Our target is a YbgC/FadM family acyl-CoA thioesterase from Campylobacterales.

Here is its sequence: MNIRVYYEDTDAGGIVYHTKYINFCERARSDIFFNNGMMPGIGEKSGFVVRKINADFLGSAKLGDLLTVKNTLLQLKRSSAILLQEIYREKEKLFGMEIVLVYMENGRVSRIPEKFRTLFSTTEE

And here is the starting design, a 67-residue minibinder: RTAIQRLMDLMDRVQKKLRAIDPDARLTMRLSIEDDPNGGIDFRLIVRHGDDVYVFYSLKQLEDFLQ

Predicted structure:
Amino acid sequence: MNIRVYYEDTDAGGIVYHTKYINFCERARSDIFFNNGMMPGIGEKSGFVVRKINADFLGSAKLGDLLTVKNTLLQLKRSSAILLQEIYREKEKLFGMEIVLVYMENGRVSRIPEKFRTLFSTTEE
Amino acid sequence: RTAIQRLMDLMDRVQKKLRAIDPDARLTMRLSIEDDPNGGIDFRLIVRHGDDVYVFYSLKQLEDFLQ
Repeated sequence: MNIRVYYEDTDAGGIVYHTKYINFCERARSDIFFNNGMMPGIGEKSGFVVRKINADFLGSAKLGDLLTVKNTLLQLKRSSAILLQEIYREKEKLFGMEIVLVYMENGRVSRIPEKFRTLFSTTEE
Repeated sequence: RTAIQRLMDLMDRVQKKLRAIDPDARLTMRLSIEDDPNGGIDFRLIVRHGDDVYVFYSLKQLEDFLQ
């Protein structure tokens, strides 16, 4: 997934707010579903929630930079998945995040549906 | 407004404050978050700004830093 940095992403000095990297990664996760004609949940009360984040903000992006978000599946369990999400400018890594997602259905932890499990298994790029 | 969203807002403000003090110094962060089953968030934020290192374990500590 490629993202252009615009004014709305930056502070007054033209530097991306580090927390924007988390938003960029959220969009990249959503695109896993959207690019396959799916929604990130089934019905109104199901979907993934964030259980845990370990993130490194390693470098600054600037207005006009073209960033690439890479998603890697690290682990897929019954009700949870661990993704590695990385943001690059060219070959420079600016951000890395391990994120633990848990599937919820009607307020309870539930098995990740087979169509989503298949989708995650084919997400490596 | 969730606890994670509050944390993100405070992190943006920390970046703004530190860049105002010294915009040329390298600024990096490491963030660890885990949802607390009892209704809060359990996190640690390490901020490096030049040779200075700051560690935050609570929203209160971040708020105090930003006063």

Every structure and every effect on binding that follows is predicted by computer, and none has been measured.

We begin with two mutations in the binder, I to F at position 4 and S to N at position 32. As far as binding goes, the pair is predicted to be beneficial. In the binder's first helix, I4 has no steady contact, whereas the larger F4 reaches the target's I53. In its first strand, N32 hydrogen bonds to the target's N54, just as serine does. The new hydrophobic contact is a tempting explanation, but we cannot separate the two mutations. Both go forward in our best design so far, the incumbent.

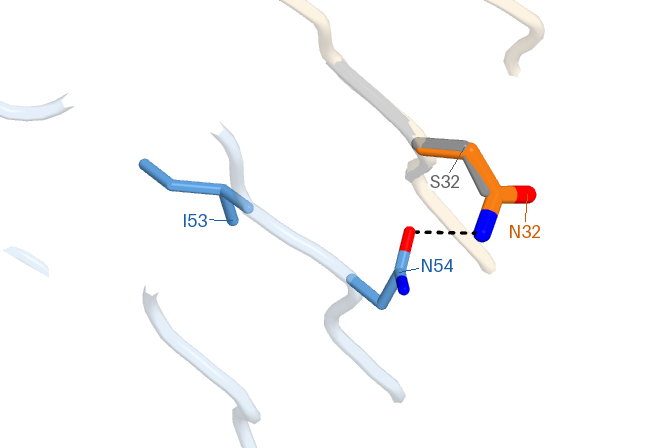
S to N at position 32 beside target I53 and N54, with the old side chain gray, the new one orange and the target's residues blue. These views use one predicted model apiece and draw its polar contacts as dashes; some don't hold up in repeat predictions, and the text doesn't count them.

Next come Q to R at position 15 and R to V at position 30. This variant shows no real change in predicted affinity. On the helix, Q15 hydrogen bonds to the target's backbone at V16 and H18; arginine keeps the V16 bond and rests against target I15 and H18. On the strand, valine gives up a salt bridge to target D56. Elsewhere the helix gains packing and loses polar contacts, so the effects may cancel. We keep the incumbent.

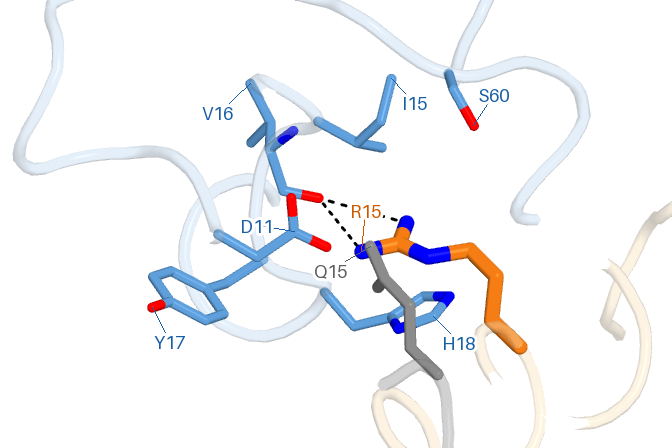
Q to R at position 15, with target D11, I15, V16, Y17, H18 and S60.

Now take R to E at position 30, alone. This mutant is expected to bind about as well as the incumbent, which stays. The salt bridge to target D56 gives way to two neighboring negative charges, normally unfavorable. Perhaps that bridge is worth little, or new contacts from the binder's helix to target D11 compensate.

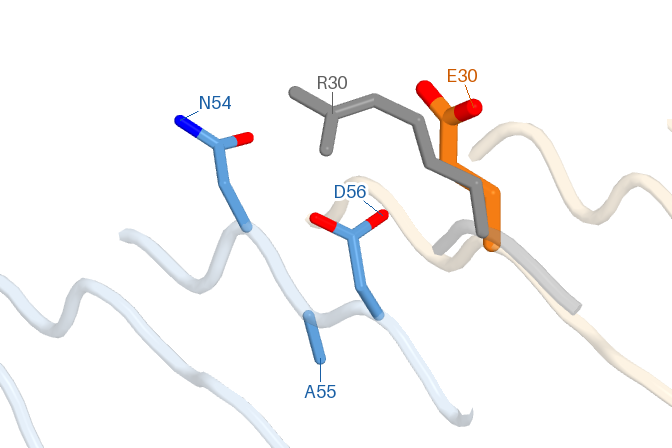
R to E at position 30, with target N54, A55 and D56.

The next step pairs R to V at position 19 with R to F at position 30. The computed verdict is a severely impaired binder. On the helix, R19 forms a salt bridge with target D11 and touches I15, while valine holds on to nothing. F30 lies against target N54 instead of D56. The binder shifts, and its backbone hydrogen bond to target F57 passes from M29 to L27. Since position 30 tolerates other replacements, losing R19 is a plausible cause, though the bulky phenylalanine could also be responsible. Neither is kept.

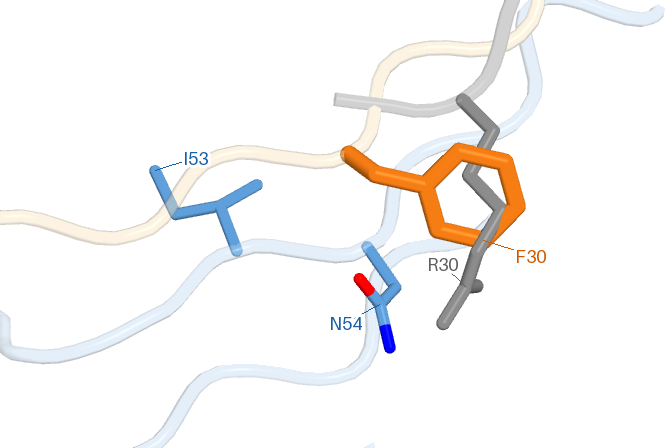
R to F at position 30 near target I53 and N54, with the old binder laid onto the new pose.

Consider K to D at position 16, in the same helix. For binding, the mutation is predicted to be beneficial. Lysine has no lasting contact, whereas aspartate sits against Y17 in a target loop and hydrogen bonds to it. The binder's Q15 and R19 also gain hydrogen bonds, to target D11 and the G13 backbone respectively. This network apparently outweighs having a like charge near D11, and D16 joins the incumbent.

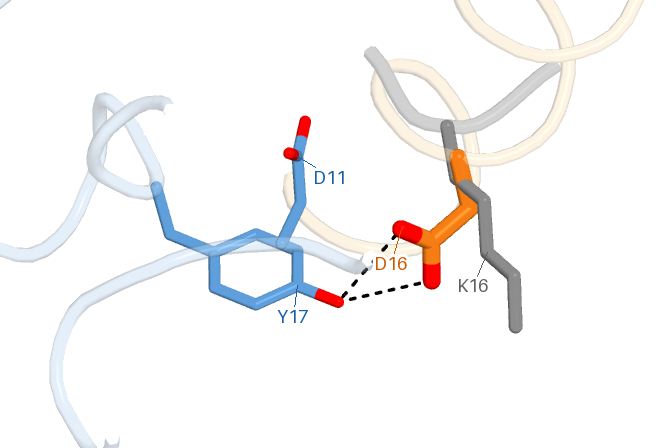
K to D at position 16, with target D11 and Y17.

Earlier in that helix, we have M to L at position 8. Predicted affinity is essentially unchanged. Methionine spans the target's helical residues T19 and I22; the shorter, branched leucine reaches only T19, while the binder's F4 picks up contact with target I53. That looks like an even trade, and methionine stays.

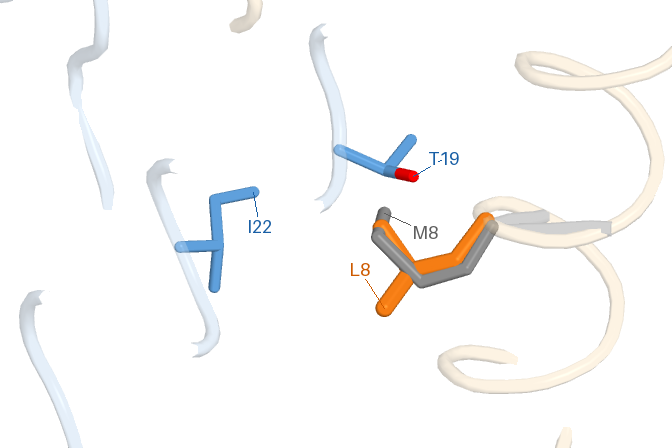
M to L at position 8, with target T19 and I22.

Now M to L at position 8 comes with I to V at position 33. We expect this mutant to bind much as the incumbent does. Leucine again lets go of target I22, and on the strand, valine preserves the backbone hydrogen bond to target I53. Neither mutation goes forward.

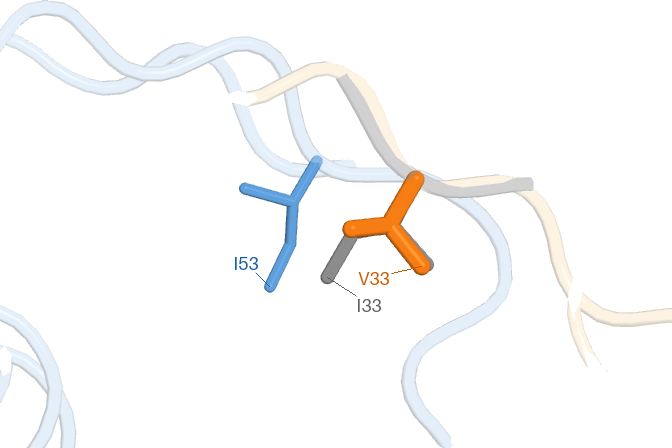
I to V at position 33 in the double mutant, with target I53.

What about I to V at position 33 by itself? The predicted verdict is an equivalent binder. The hydrogen bond to target I53 joins main chain to main chain, which probably explains why trimming a carbon from the side chain matters so little. Isoleucine remains.

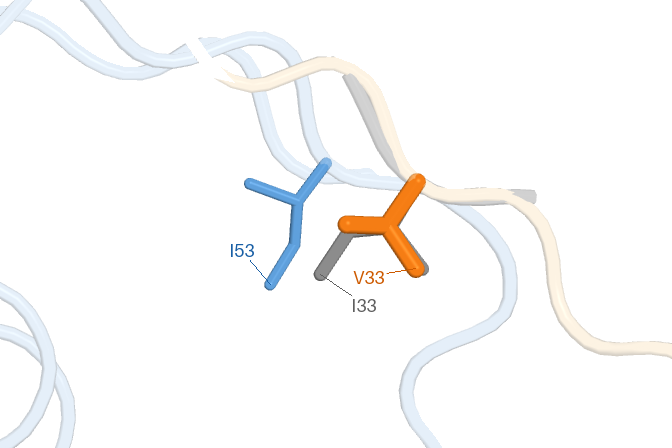
I to V at position 33 alone, with target I53.

We move to a binder loop for N to A at position 38. Its computed effect on binding is neutral. Neither residue makes steady contact with the target, so there seems little to gain or lose, and the incumbent stands.

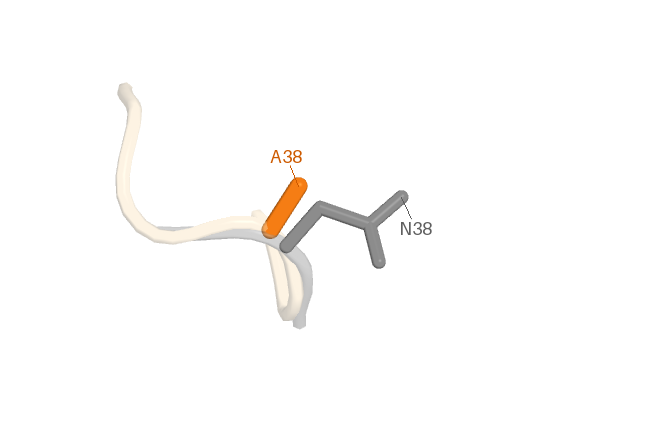
N to A at position 38, with no target residue near enough to draw.

Back on the helix, D to V at position 12 is combined with Q to L at position 15. This variant shows a large loss in predicted affinity. D12 nestles against target Y17 and T19 and hydrogen bonds to T19, but valine here only grazes them. Leucine touches target H18, yet its side chain cannot make glutamine's hydrogen bonds to D11 and the backbone of V16 and H18. The binder's D16 also loses its hold on Y17. Hydrocarbon seems a poor substitute for this polar network, and both mutations are dropped.

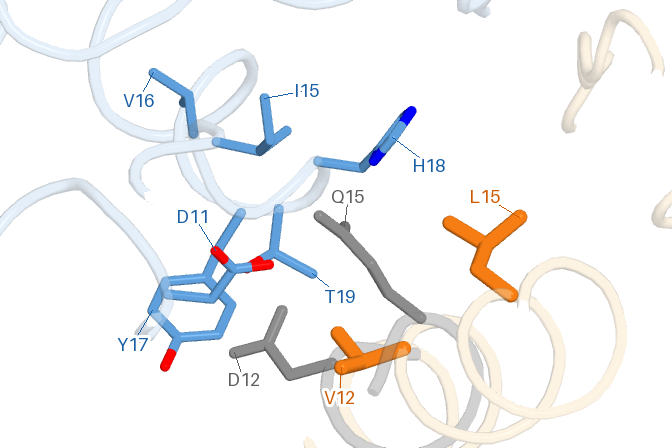
Q to L at position 15 and D to V at position 12, with target D11 and I15 through T19.

Next, M to L at position 8 accompanies I to Y at position 33. This mutant is predicted to bind about as avidly as the incumbent. Leucine again touches only target T19. Tyrosine keeps the backbone bond and adds packing against target K52 and I53, so there is room for a ring, but the pair brings no evident benefit and is set aside.

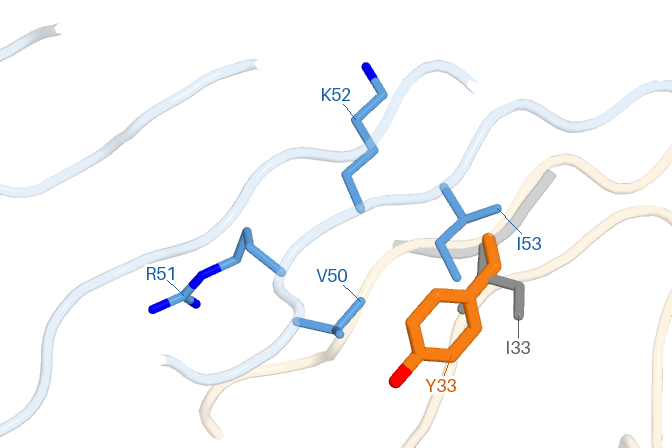
I to Y at position 33, with target V50, R51, K52 and I53.

Here is D to V at position 12 on its own. The prediction is an equivalent binder, so aspartate stays. Valine loses the hydrogen bond to target T19 but remains packed against Y17 and T19. We can infer that the earlier large loss comes from replacing the binder's Q15, either in itself or in combination with this mutation.

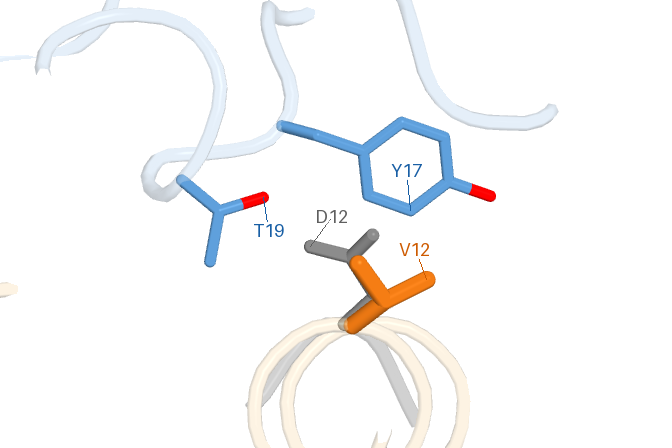
D to V at position 12, with target Y17 and T19.

On the strand, take E to Q at position 34. Where binding is concerned, it is modelled as neutral. Both side chains merely brush the target's R51 and K52, which may be why removing the charge costs nothing apparent. We keep glutamate.

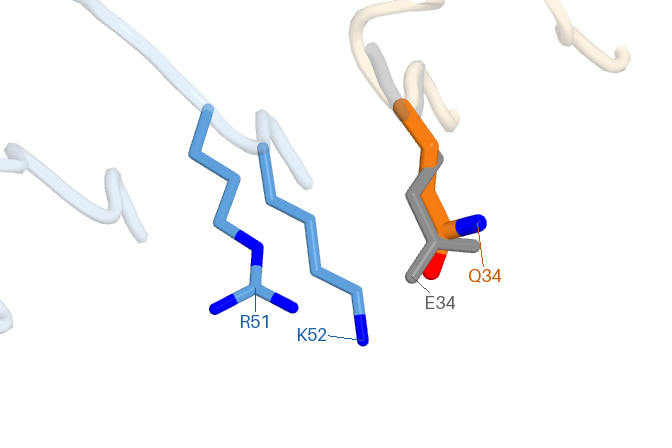
E to Q at position 34, with target R51 and K52.

The following step is D to N at position 12. Computed affinity stays about the same. Asparagine has nearly aspartate's shape, and it preserves both the packing against target Y17 and T19 and the hydrogen bond to T19. The charge appears dispensable, and the incumbent is unchanged.

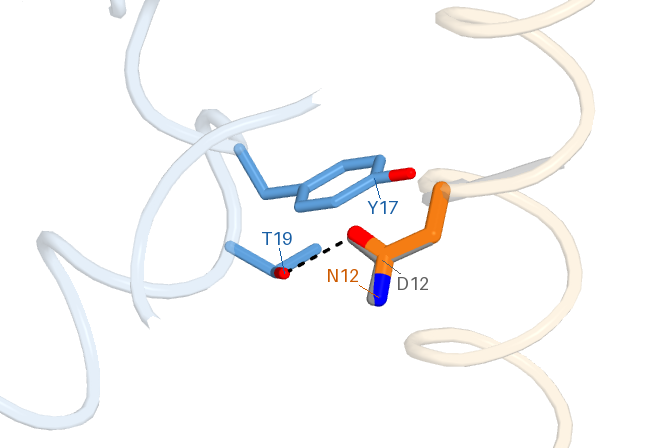
D to N at position 12, with target Y17 and T19.

Now consider D to I at position 35, on the strand. This mutant is expected to bind more avidly than the incumbent. Both residues make a backbone hydrogen bond with target R51, but where aspartate lies against R51, isoleucine settles on V50, a natural partner for a hydrophobic side chain. The binder's E34 also gains a salt bridge to target K52, and F4 gains contact with I53. Any of these may contribute, and I35 is carried forward.

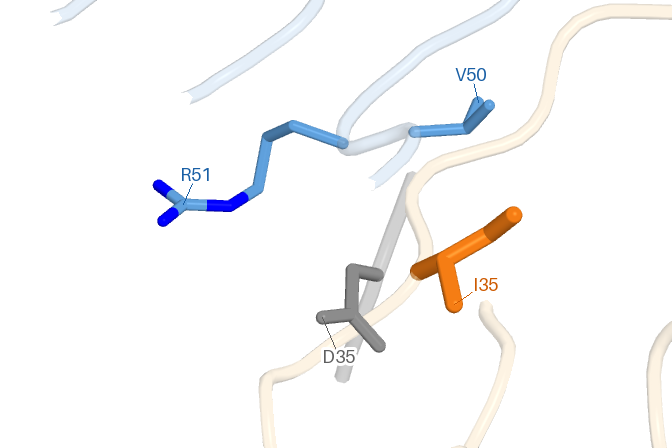
D to I at position 35, with target V50 and R51.

On this new incumbent, we revisit D to N at position 12. The predicted verdict is again an equivalent binder. Asparagine reproduces aspartate's contacts with target Y17 and T19, hydrogen bond included, and is not adopted.

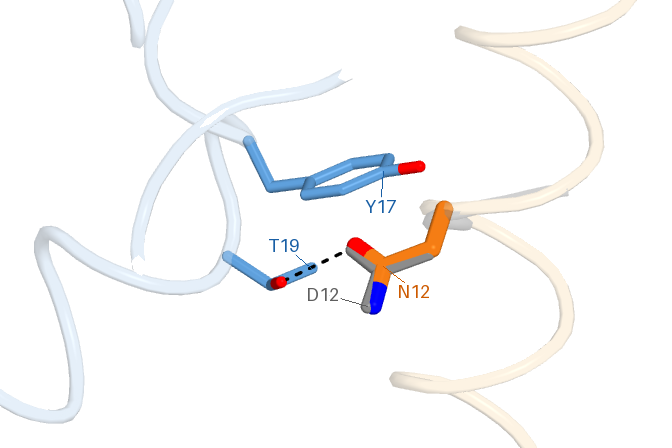
D to N at position 12 in the design carrying I35, with target Y17 and T19.

The best design in the series therefore carries I to F at position 4, K to D at position 16, S to N at position 32 and D to I at position 35. It ranks far above the start in predicted binding, and its interface is modelled with confidence.

Here is its sequence: RTAFQRLMDLMDRVQDKLRAIDPDARLTMRLNIEIDPNGGIDFRLIVRHGDDVYVFYSLKQLEDFLQ

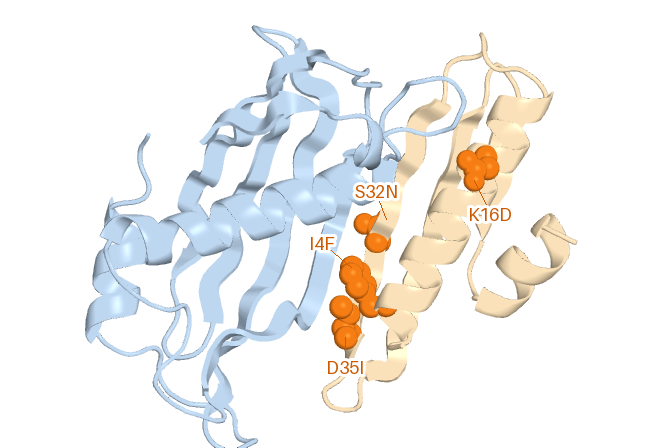
The whole final complex, with the target pale blue, the binder pale orange and side chains that differ from the start as orange spheres.

So what does this target want? The predictions favor a binder strand paired with the target's own, with backbone hydrogen bonds from binder positions 29, 31, 33 and 35 to target F57, A55, I53 and R51. Along that strand, they prefer hydrophobic isoleucine to aspartate at 35, beside target V50. Polar side chains at 32 and 34 meet target N54 and K52, while positions 30 and 33 allow some variety.

They also favor a helix with two kinds of surface. Its hydrophobic F4, M8 and M11 cover target I53, I22, T19 and F57. Its polar Q15, D16 and R19 engage the target from D11 to H18, where hydrogen bonding seems to matter: aspartate is preferred to lysine at 16, although nearby position 12 accepts aspartate, asparagine or valine. What the predictions warn against is making positions 12 and 15 hydrophobic together, or combining valine at 19 with phenylalanine at 30. The cautious reading is to keep a hydrogen bonding side chain at 15 and a long, positively charged one at 19.